The binder covers a largely helical face of a DSBA oxidoreductase from Streptomycetaceae, where exposed hydrophobic side chains lie among acidic ones. All structures and binding outcomes here come from computation, and none has been measured.

Target sequence: MIDGSLPRLEFWCDLQCPDCRTALDDVRALRAQYGDALPVELRHFPLEKHKHAYAAAEAAEEAFDQGLGWPFVEALLARVEDLDARGQQVLLEVAREVGADVEEIDTALIDGRHMLTVDADQAEGKAIGVTGTPTYVIGGQLLDGGKNQEGLRERIVAVIEAARAS

Starting minibinder: VTRRRRRVILTSADYRATLVRFARRLLRYYRERTGGDDEETAERLAPEFARSLERFRRRFSKNYTIIDDDQ

This is the structural model for those sequences.
Amino acid sequence: MIDGSLPRLEFWCDLQCPDCRTALDDVRALRAQYGDALPVELRHFPLEKHKHAYAAAEAAEEAFDQGLGWPFVEALLARVEDLDARGQQVLLEVAREVGADVEEIDTALIDGRHMLTVDADQAEGKAIGVTGTPTYVIGGQLLDGGKNQEGLRERIVAVIEAARAS
Amino acid sequence: VTRRRRRVILTSADYRATLVRFARRLLRYYRERTGGDDEETAERLAPEFARSLERFRRRFSKNYTIIDDDQ
């Protein structure tokens, strides 16, 4: 049902990026509009200038393994300034807030279990033309979601509706 | 709501690059934890380091497929 109904919306994200916090409002609206029929996938693109973005991606992957991925991402992006200022301890605070197994997230930040997934996402993002965050990929189209991009949600909806009509 | 993640496919070079980054993380982690890198500290922590590398290897085999990049 989910994969066969609508094209997957890929949300290419740096979890220390304030613009990704703003973009999450559009992701939330799209999920509310289409429900489970719209698959939404977080794809990692941690920027080198953001000291804690890589660890945040690893923590998010562990939260996804626990079934708490989107709650974790939403809570973390709401606290992006805290993450910038205080680093990895904020990741554990967010894990606690959403009810994740905090000890397992803490372990995942050390034992490298998600490093290959994050590195593979970043390599793929570069290969397909992602140069910054947020970036959306849907229906083979790459949509730059940077600051001041008007009508982005409407463009995503147009791609979805065209796919439905096919 | 269930997240499905495809098995990650990597070249051998990608895998080796990540291993280097992981090793550097472990060295930094233990240095910061001990406040130093003298030989007594290193000998005391070597078993923990070895266990961390073995844990990484086991988790890797469950989630990843490596393709040969020298073909």

The binder's first helix lies across target I110, M115 and L116, with R21 and R25 reaching the target's D119 and E58. Its second helix and two strands add contacts nearby. Each variant is built on, and compared with, the working design, meaning the best so far. Mutations always refer to the binder.

## Variant 1: L10I, R25L

With L10I and R25L, the binder is predicted to bind worse, and it cannot be placed reliably. L10 rests on target L116, while R25 forms a salt bridge with target E58 and hydrogen-bonds to the L109 backbone. Leucine can make neither polar interaction, a plausible cost, though L10I may contribute.

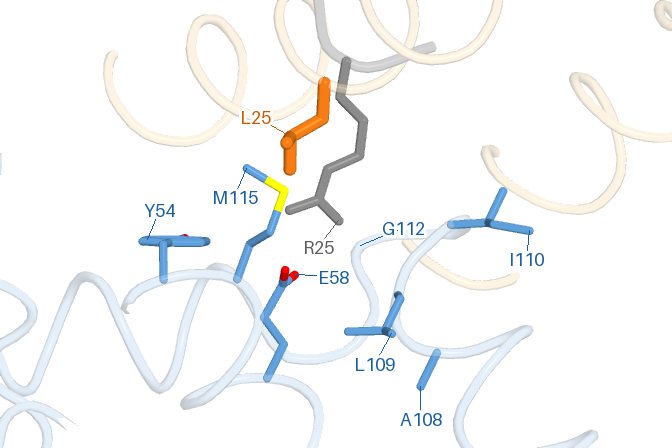
R25L beside target E58, L109 and I110, with the old side chain gray, the new one orange and target residues blue. Only one of the repeated predictions is pictured each time, with dashes for its possible hydrogen bonds; the text follows the consensus of the predictions, so the two can differ.

## Variant 2: R3A, R21Y, R25T

Computed for R3A, R21Y and R25T: weaker binding, with no dependable pose. The arginines pair with target E61, D119 and E58, respectively. Removing their positive charges probably suits this acidic surface poorly.

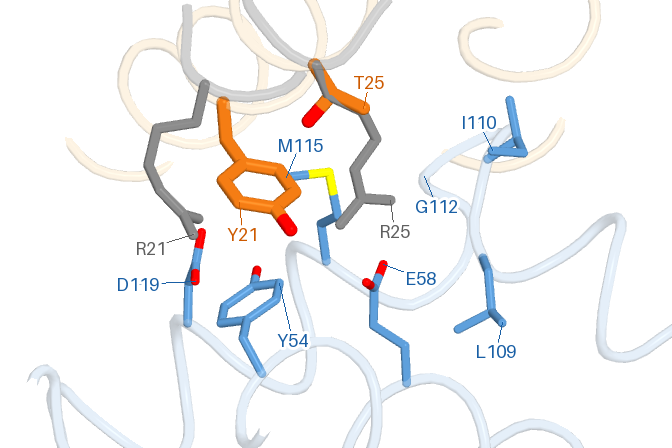
R25T and R21Y near target Y54, E58 and D119, with the variant laid onto the earlier pose.

## Variant 3: R4F, Y29W

R4F with Y29W yields a binder modelled to grip about as firmly as before. Position 4, previously without a steady partner, now touches target R8 and P39, and W29 covers target I110 as tyrosine did. The extra bulk brings no evident gain, and neither mutation is kept.

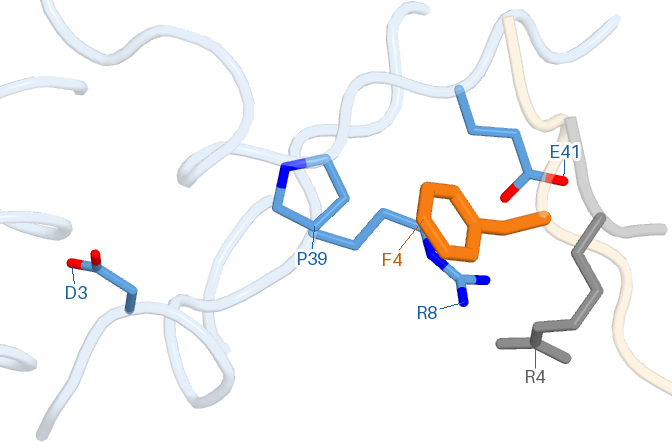
R4F near target R8, P39 and E41.

## Variant 4: D14L, D38S

Calculations indicate that D14L and D38S favor complex formation. D14 had no stable contact, whereas leucine settles against target D119, A120 and A123. Position 38 stays off the interface. Replacing a negative charge near target D119 with a nonpolar group is the likelier explanation, although it is not tested alone. Both mutations enter the working design.

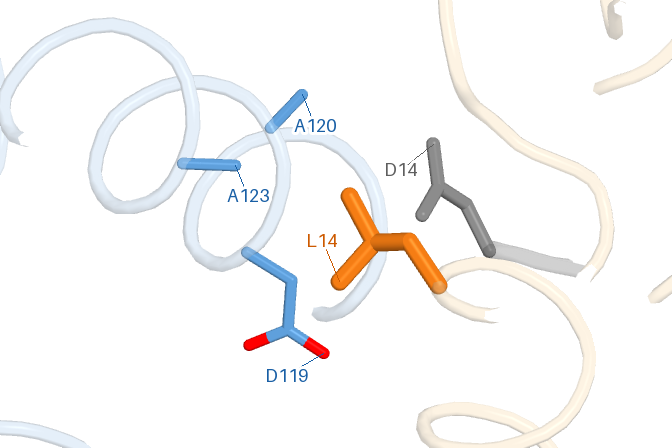
D14L against target D119, A120 and A123.

## Variant 5: R21L, R59M

The R21L, R59M variant is predicted to bind far worse, and its placement is uncertain. R21 hydrogen-bonds to target Y54 and pairs with D119, while R59 pairs with target D111. The replacements preserve hydrophobic bulk but cannot supply these bonds.

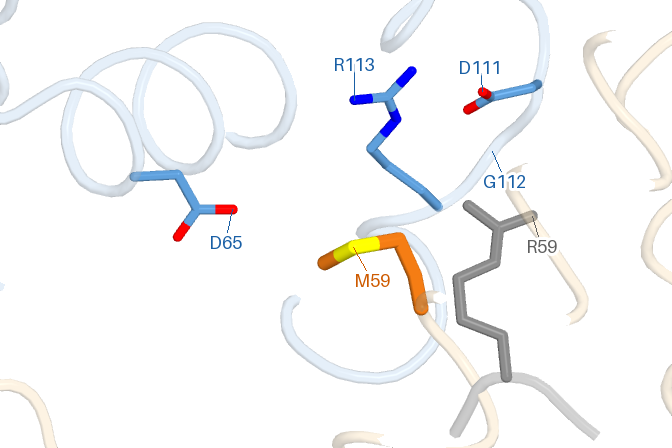
R59M near target D65, D111 and R113.

## Variant 6: R3V, L14I, R25P

For R3V, L14I and R25P, computed binding is much weaker, with no trustworthy pose. The arginines that met target E61 and E58 are gone, and the side chain facing target A120 changes shape. Proline may also disrupt the first helix, since it lacks a backbone NH.

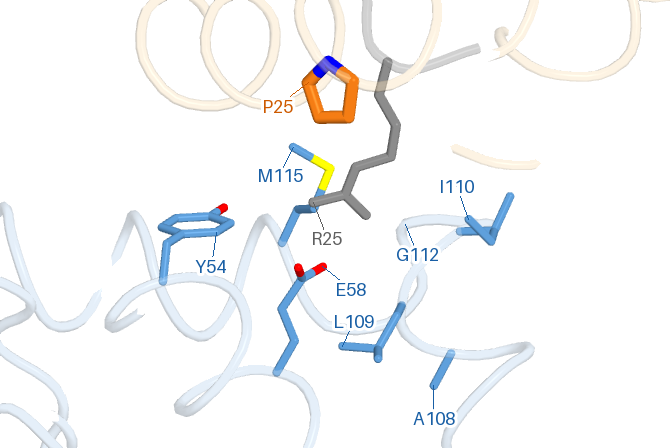
R25P near target E58, L109 and I110, with the variant laid onto the earlier pose.

## Variant 7: Y15A, L26W

Y15A with L26W gives a looser predicted grip. Tryptophan leans on target I110, which L26 only grazed, but alanine loses the tyrosine's contact with target L116. Binder R21 also stops packing against target Y54. The new contact apparently fails to repay these losses.

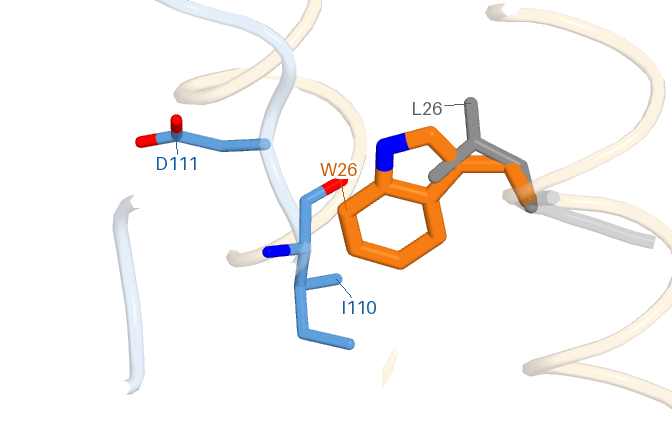
L26W beside target I110 and D111.

## Variant 8: L14Y, F22Y

In the calculations, L14Y and F22Y strongly disfavor the complex, leaving no reliable pose. L14 fits against target A120 and A123, and F22 lies over target D111, G112 and M115. A larger ring at 14 or an added hydroxyl at 22 could crowd these close contacts.

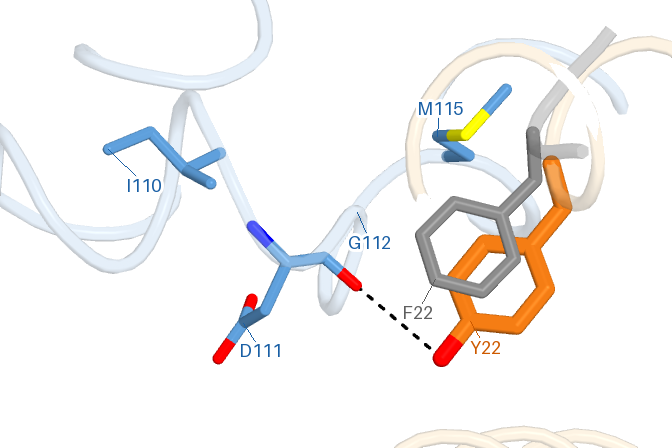
F22Y near target D111, G112 and M115.

## Variant 9: V8I, R21E

With V8I and R21E, the binder is expected to bind far worse, and its position is unresolved. V8 only brushes target A120. The more obvious suspect is R21E, which replaces the partner of target D119 with a charge that should repel it.

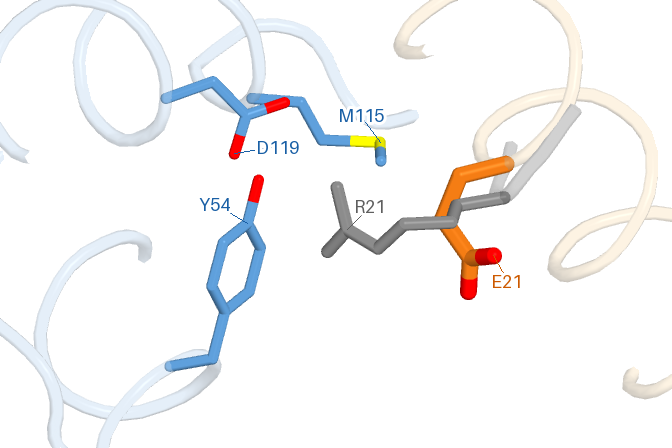
R21E near target Y54, M115 and D119.

## Variant 10: T18F, R25K, R59E, F60Y

Computed for T18F, R25K, R59E and F60Y: much weaker binding, without a credible pose. Phenylalanine cannot reproduce T18's hydrogen bond to target D119, and glutamate reverses the charge facing target D111. Lysine keeps the charge at 25 but has fewer hydrogen-bond donors, while F60Y adds a hydroxyl near target L116. Their effects cannot be separated.

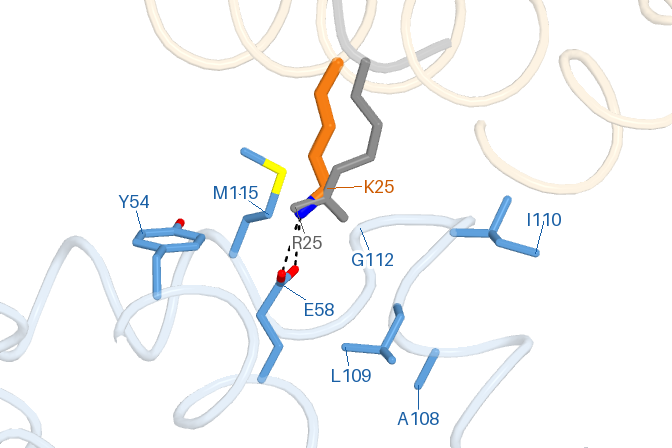
R25K near target E58, L109 and I110.

## Variant 11: Y29H, Y64H

Y29H and Y64H yield a firmer modelled grip. H29 still meets target I110. H64 retains target L116 but gives up tyrosine's hydrogen bonds to T117, which binder V8 now touches. These contacts do not readily explain the gain. Both histidines carry forward.

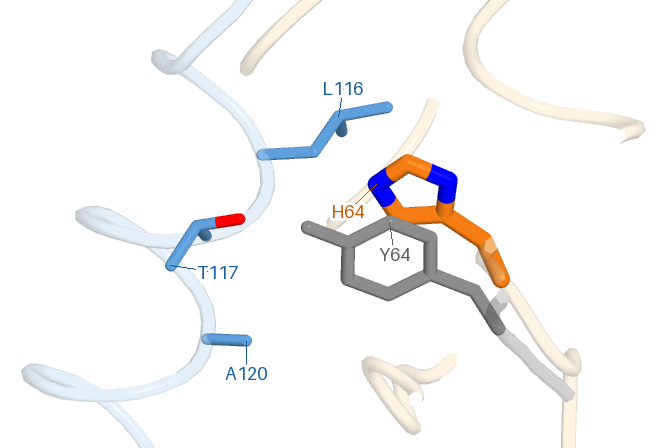
Y64H beside target L116, T117 and A120.

## Variant 12: R3L, L10F, H29V

Calculations find R3L, L10F and H29V roughly neutral for complex formation. Position 3 trades target E61 and F64 for P39, F10 makes fuller contact with target L116, and valine still reaches target I110. R3's salt bridge therefore looks dispensable in this setting. The working design is unchanged.

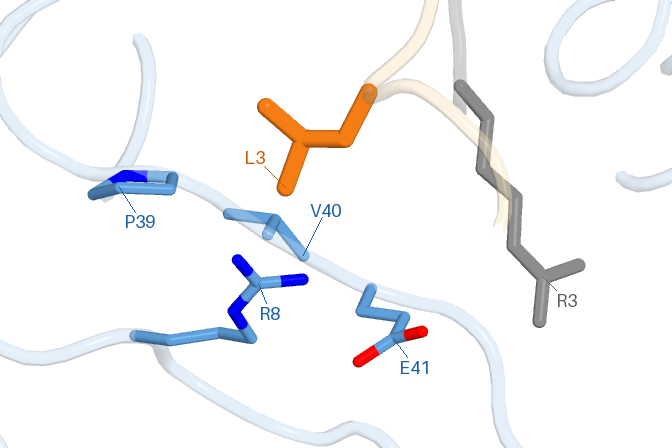
R3L near target R8, P39 and E41, with the old binder laid onto the new pose.

## Variant 13: R21H, R59K

The R21H, R59K variant is predicted to bind far worse and cannot be docked with confidence. Lysine preserves the charge facing target D111. Histidine, however, is shorter than arginine and mostly neutral, so it probably cannot link target Y54 and D119 as R21 does.

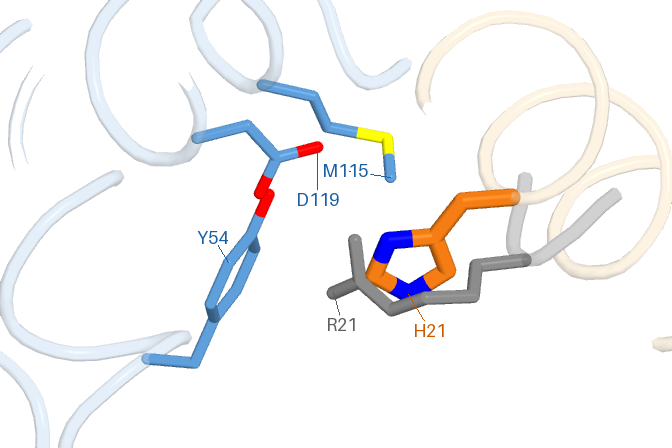
R21H near target Y54, M115 and D119.

## Variant 14: V8Q, L10V, F22I

For V8Q, L10V and F22I, computed binding is much tighter. Where valine only packed against target T117, Q8 hydrogen-bonds to its backbone and to target D121. V10 lightly touches target L116 and A120, and I22 keeps target G112 and M115 while releasing D111. Binder R5 and R6 also gain salt bridges to target E61 and E10. The new polar contacts plausibly help, though no mutation is isolated. All three are kept.

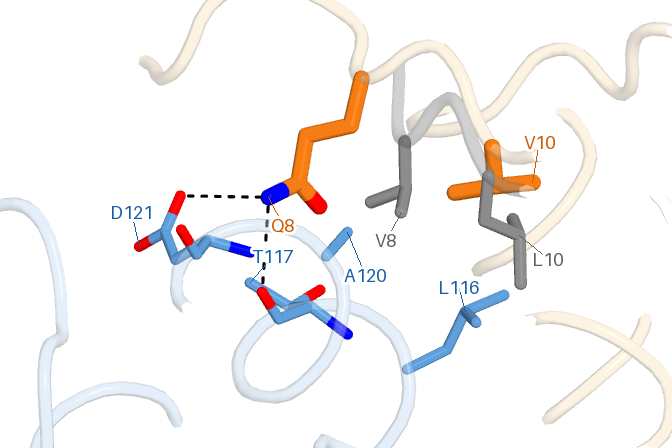
V8Q and L10V beside target L116, T117, A120 and D121.

## Variant 15: H29Y, R55V

H29Y with R55V leaves the predicted grip about the same. Either ring at 29 rests on target I110. Valine loses R55's salt bridges to target E104 and D111, but also removes a positive charge beside target R113, so the effects may cancel. Neither mutation is adopted.

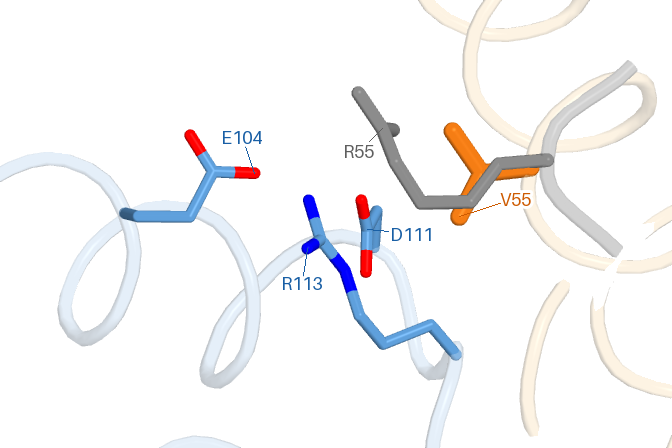
R55V near target E104, D111 and R113.

## Variant 16: R6W, L14I

Calculations indicate that R6W and L14I strongly disfavor complex formation. Tryptophan touches target E124 in place of R6's salt bridges to target E10 and E41. Isoleucine loses leucine's hold on target D119 and A120, perhaps because it branches closer to the backbone. Binder R55's salt bridges disappear too.

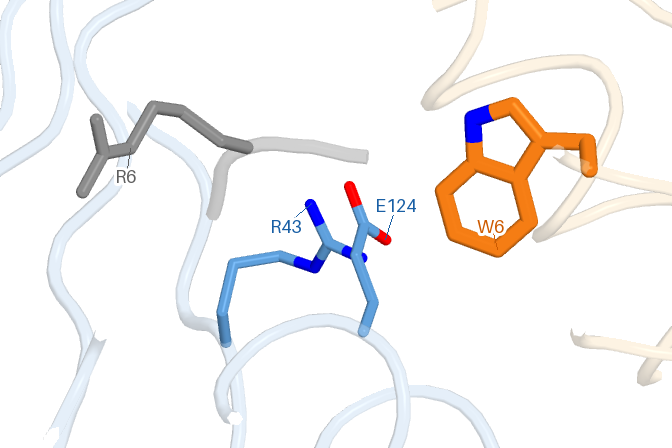
R6W near target R43 and E124, with the old binder laid onto the new pose.

## Variant 17: S52A, R58E, R59A, F60V

With S52A, R58E, R59A and F60V, the binder is predicted to bind better. A52 sits closer against target D111, V60 retains target L116, and binder position 58 remains out of contact. A59 surrenders arginine's bonds to target D65, R113 and H114, so R59 is evidently not essential here. Less bulk and positive charge near target R113 may help. All four mutations carry forward.

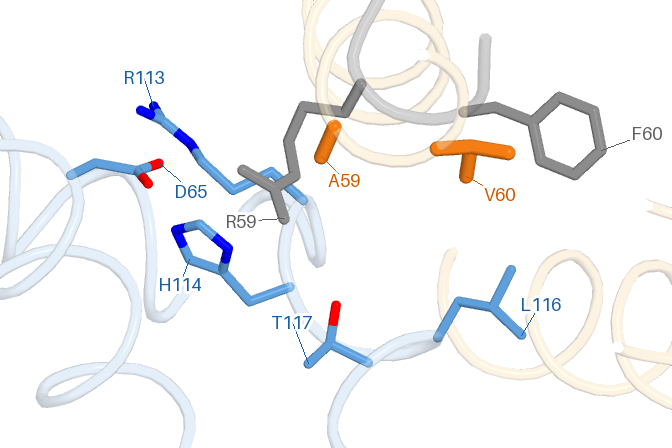
R59A and F60V near target D65, R113, H114 and L116.

## Variant 18: R4K, R55V, F56I, H64R

Computed for R4K, R55V, F56I and H64R: much weaker binding. R64 adds a hydrogen bond to target T117, but K4 loses target E61 and F64, V55 loses E104 and R113, and I56 loses R113 and L116. Since R55V was tolerated in variant 15, the other mutations or their combination are more likely responsible.

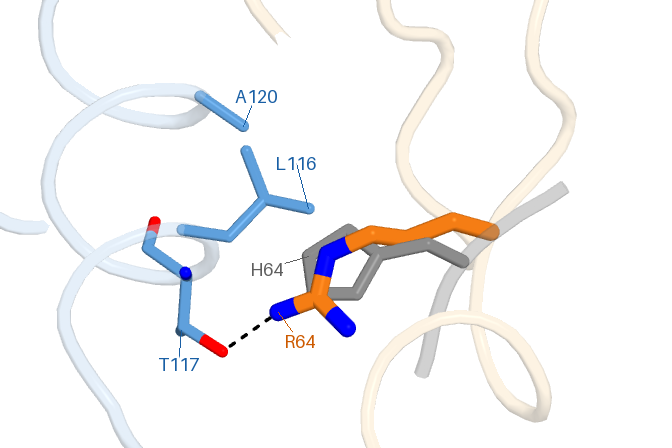
H64R beside target L116, T117 and A120.

## What the target wants

The best design is variant 17, which also carries the mutations of variants 4, 11 and 14. It is predicted to bind far better than the start, with a confidently modelled interface.

Final sequence: VTRRRRRQIVTSALYRATLVRIARRLLRHYRERTGGDSEETAERLAPEFARALERFREAVSKNHTIIDDDQ

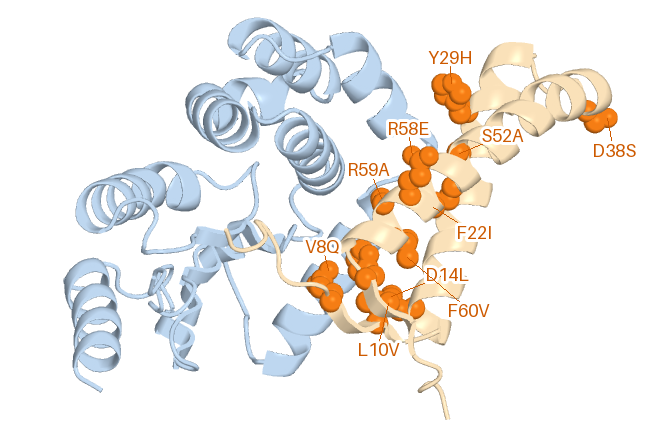
The final complex, with the target pale blue, the binder pale orange and side chains that differ from the start as orange spheres.

The predictions favor arginine at binder positions 21 and 25, where long side chains lie on target M115 and reach D119 and E58. Every variant replacing either loses a reliable pose, although each carries other mutations too. Between and beside these anchors, the favored arrangement has leucine at 14, threonine at 18, isoleucine at 22 and phenylalanine at 56, covering target G112, M115, L116 and A120.

Around the edge, the predictions favor glutamine at 8 for target D121, and arginines at 4 to 6 near target E41 and E61. Small side chains suit 52, 59 and 60, histidine suits 64, and position 29 accepts several shapes against target I110.

The models argue against removing the anchoring arginines, putting an acid near target D119, or placing isoleucine or tyrosine at 14. Adding aromatic bulk brings no predicted improvement in any variant tried.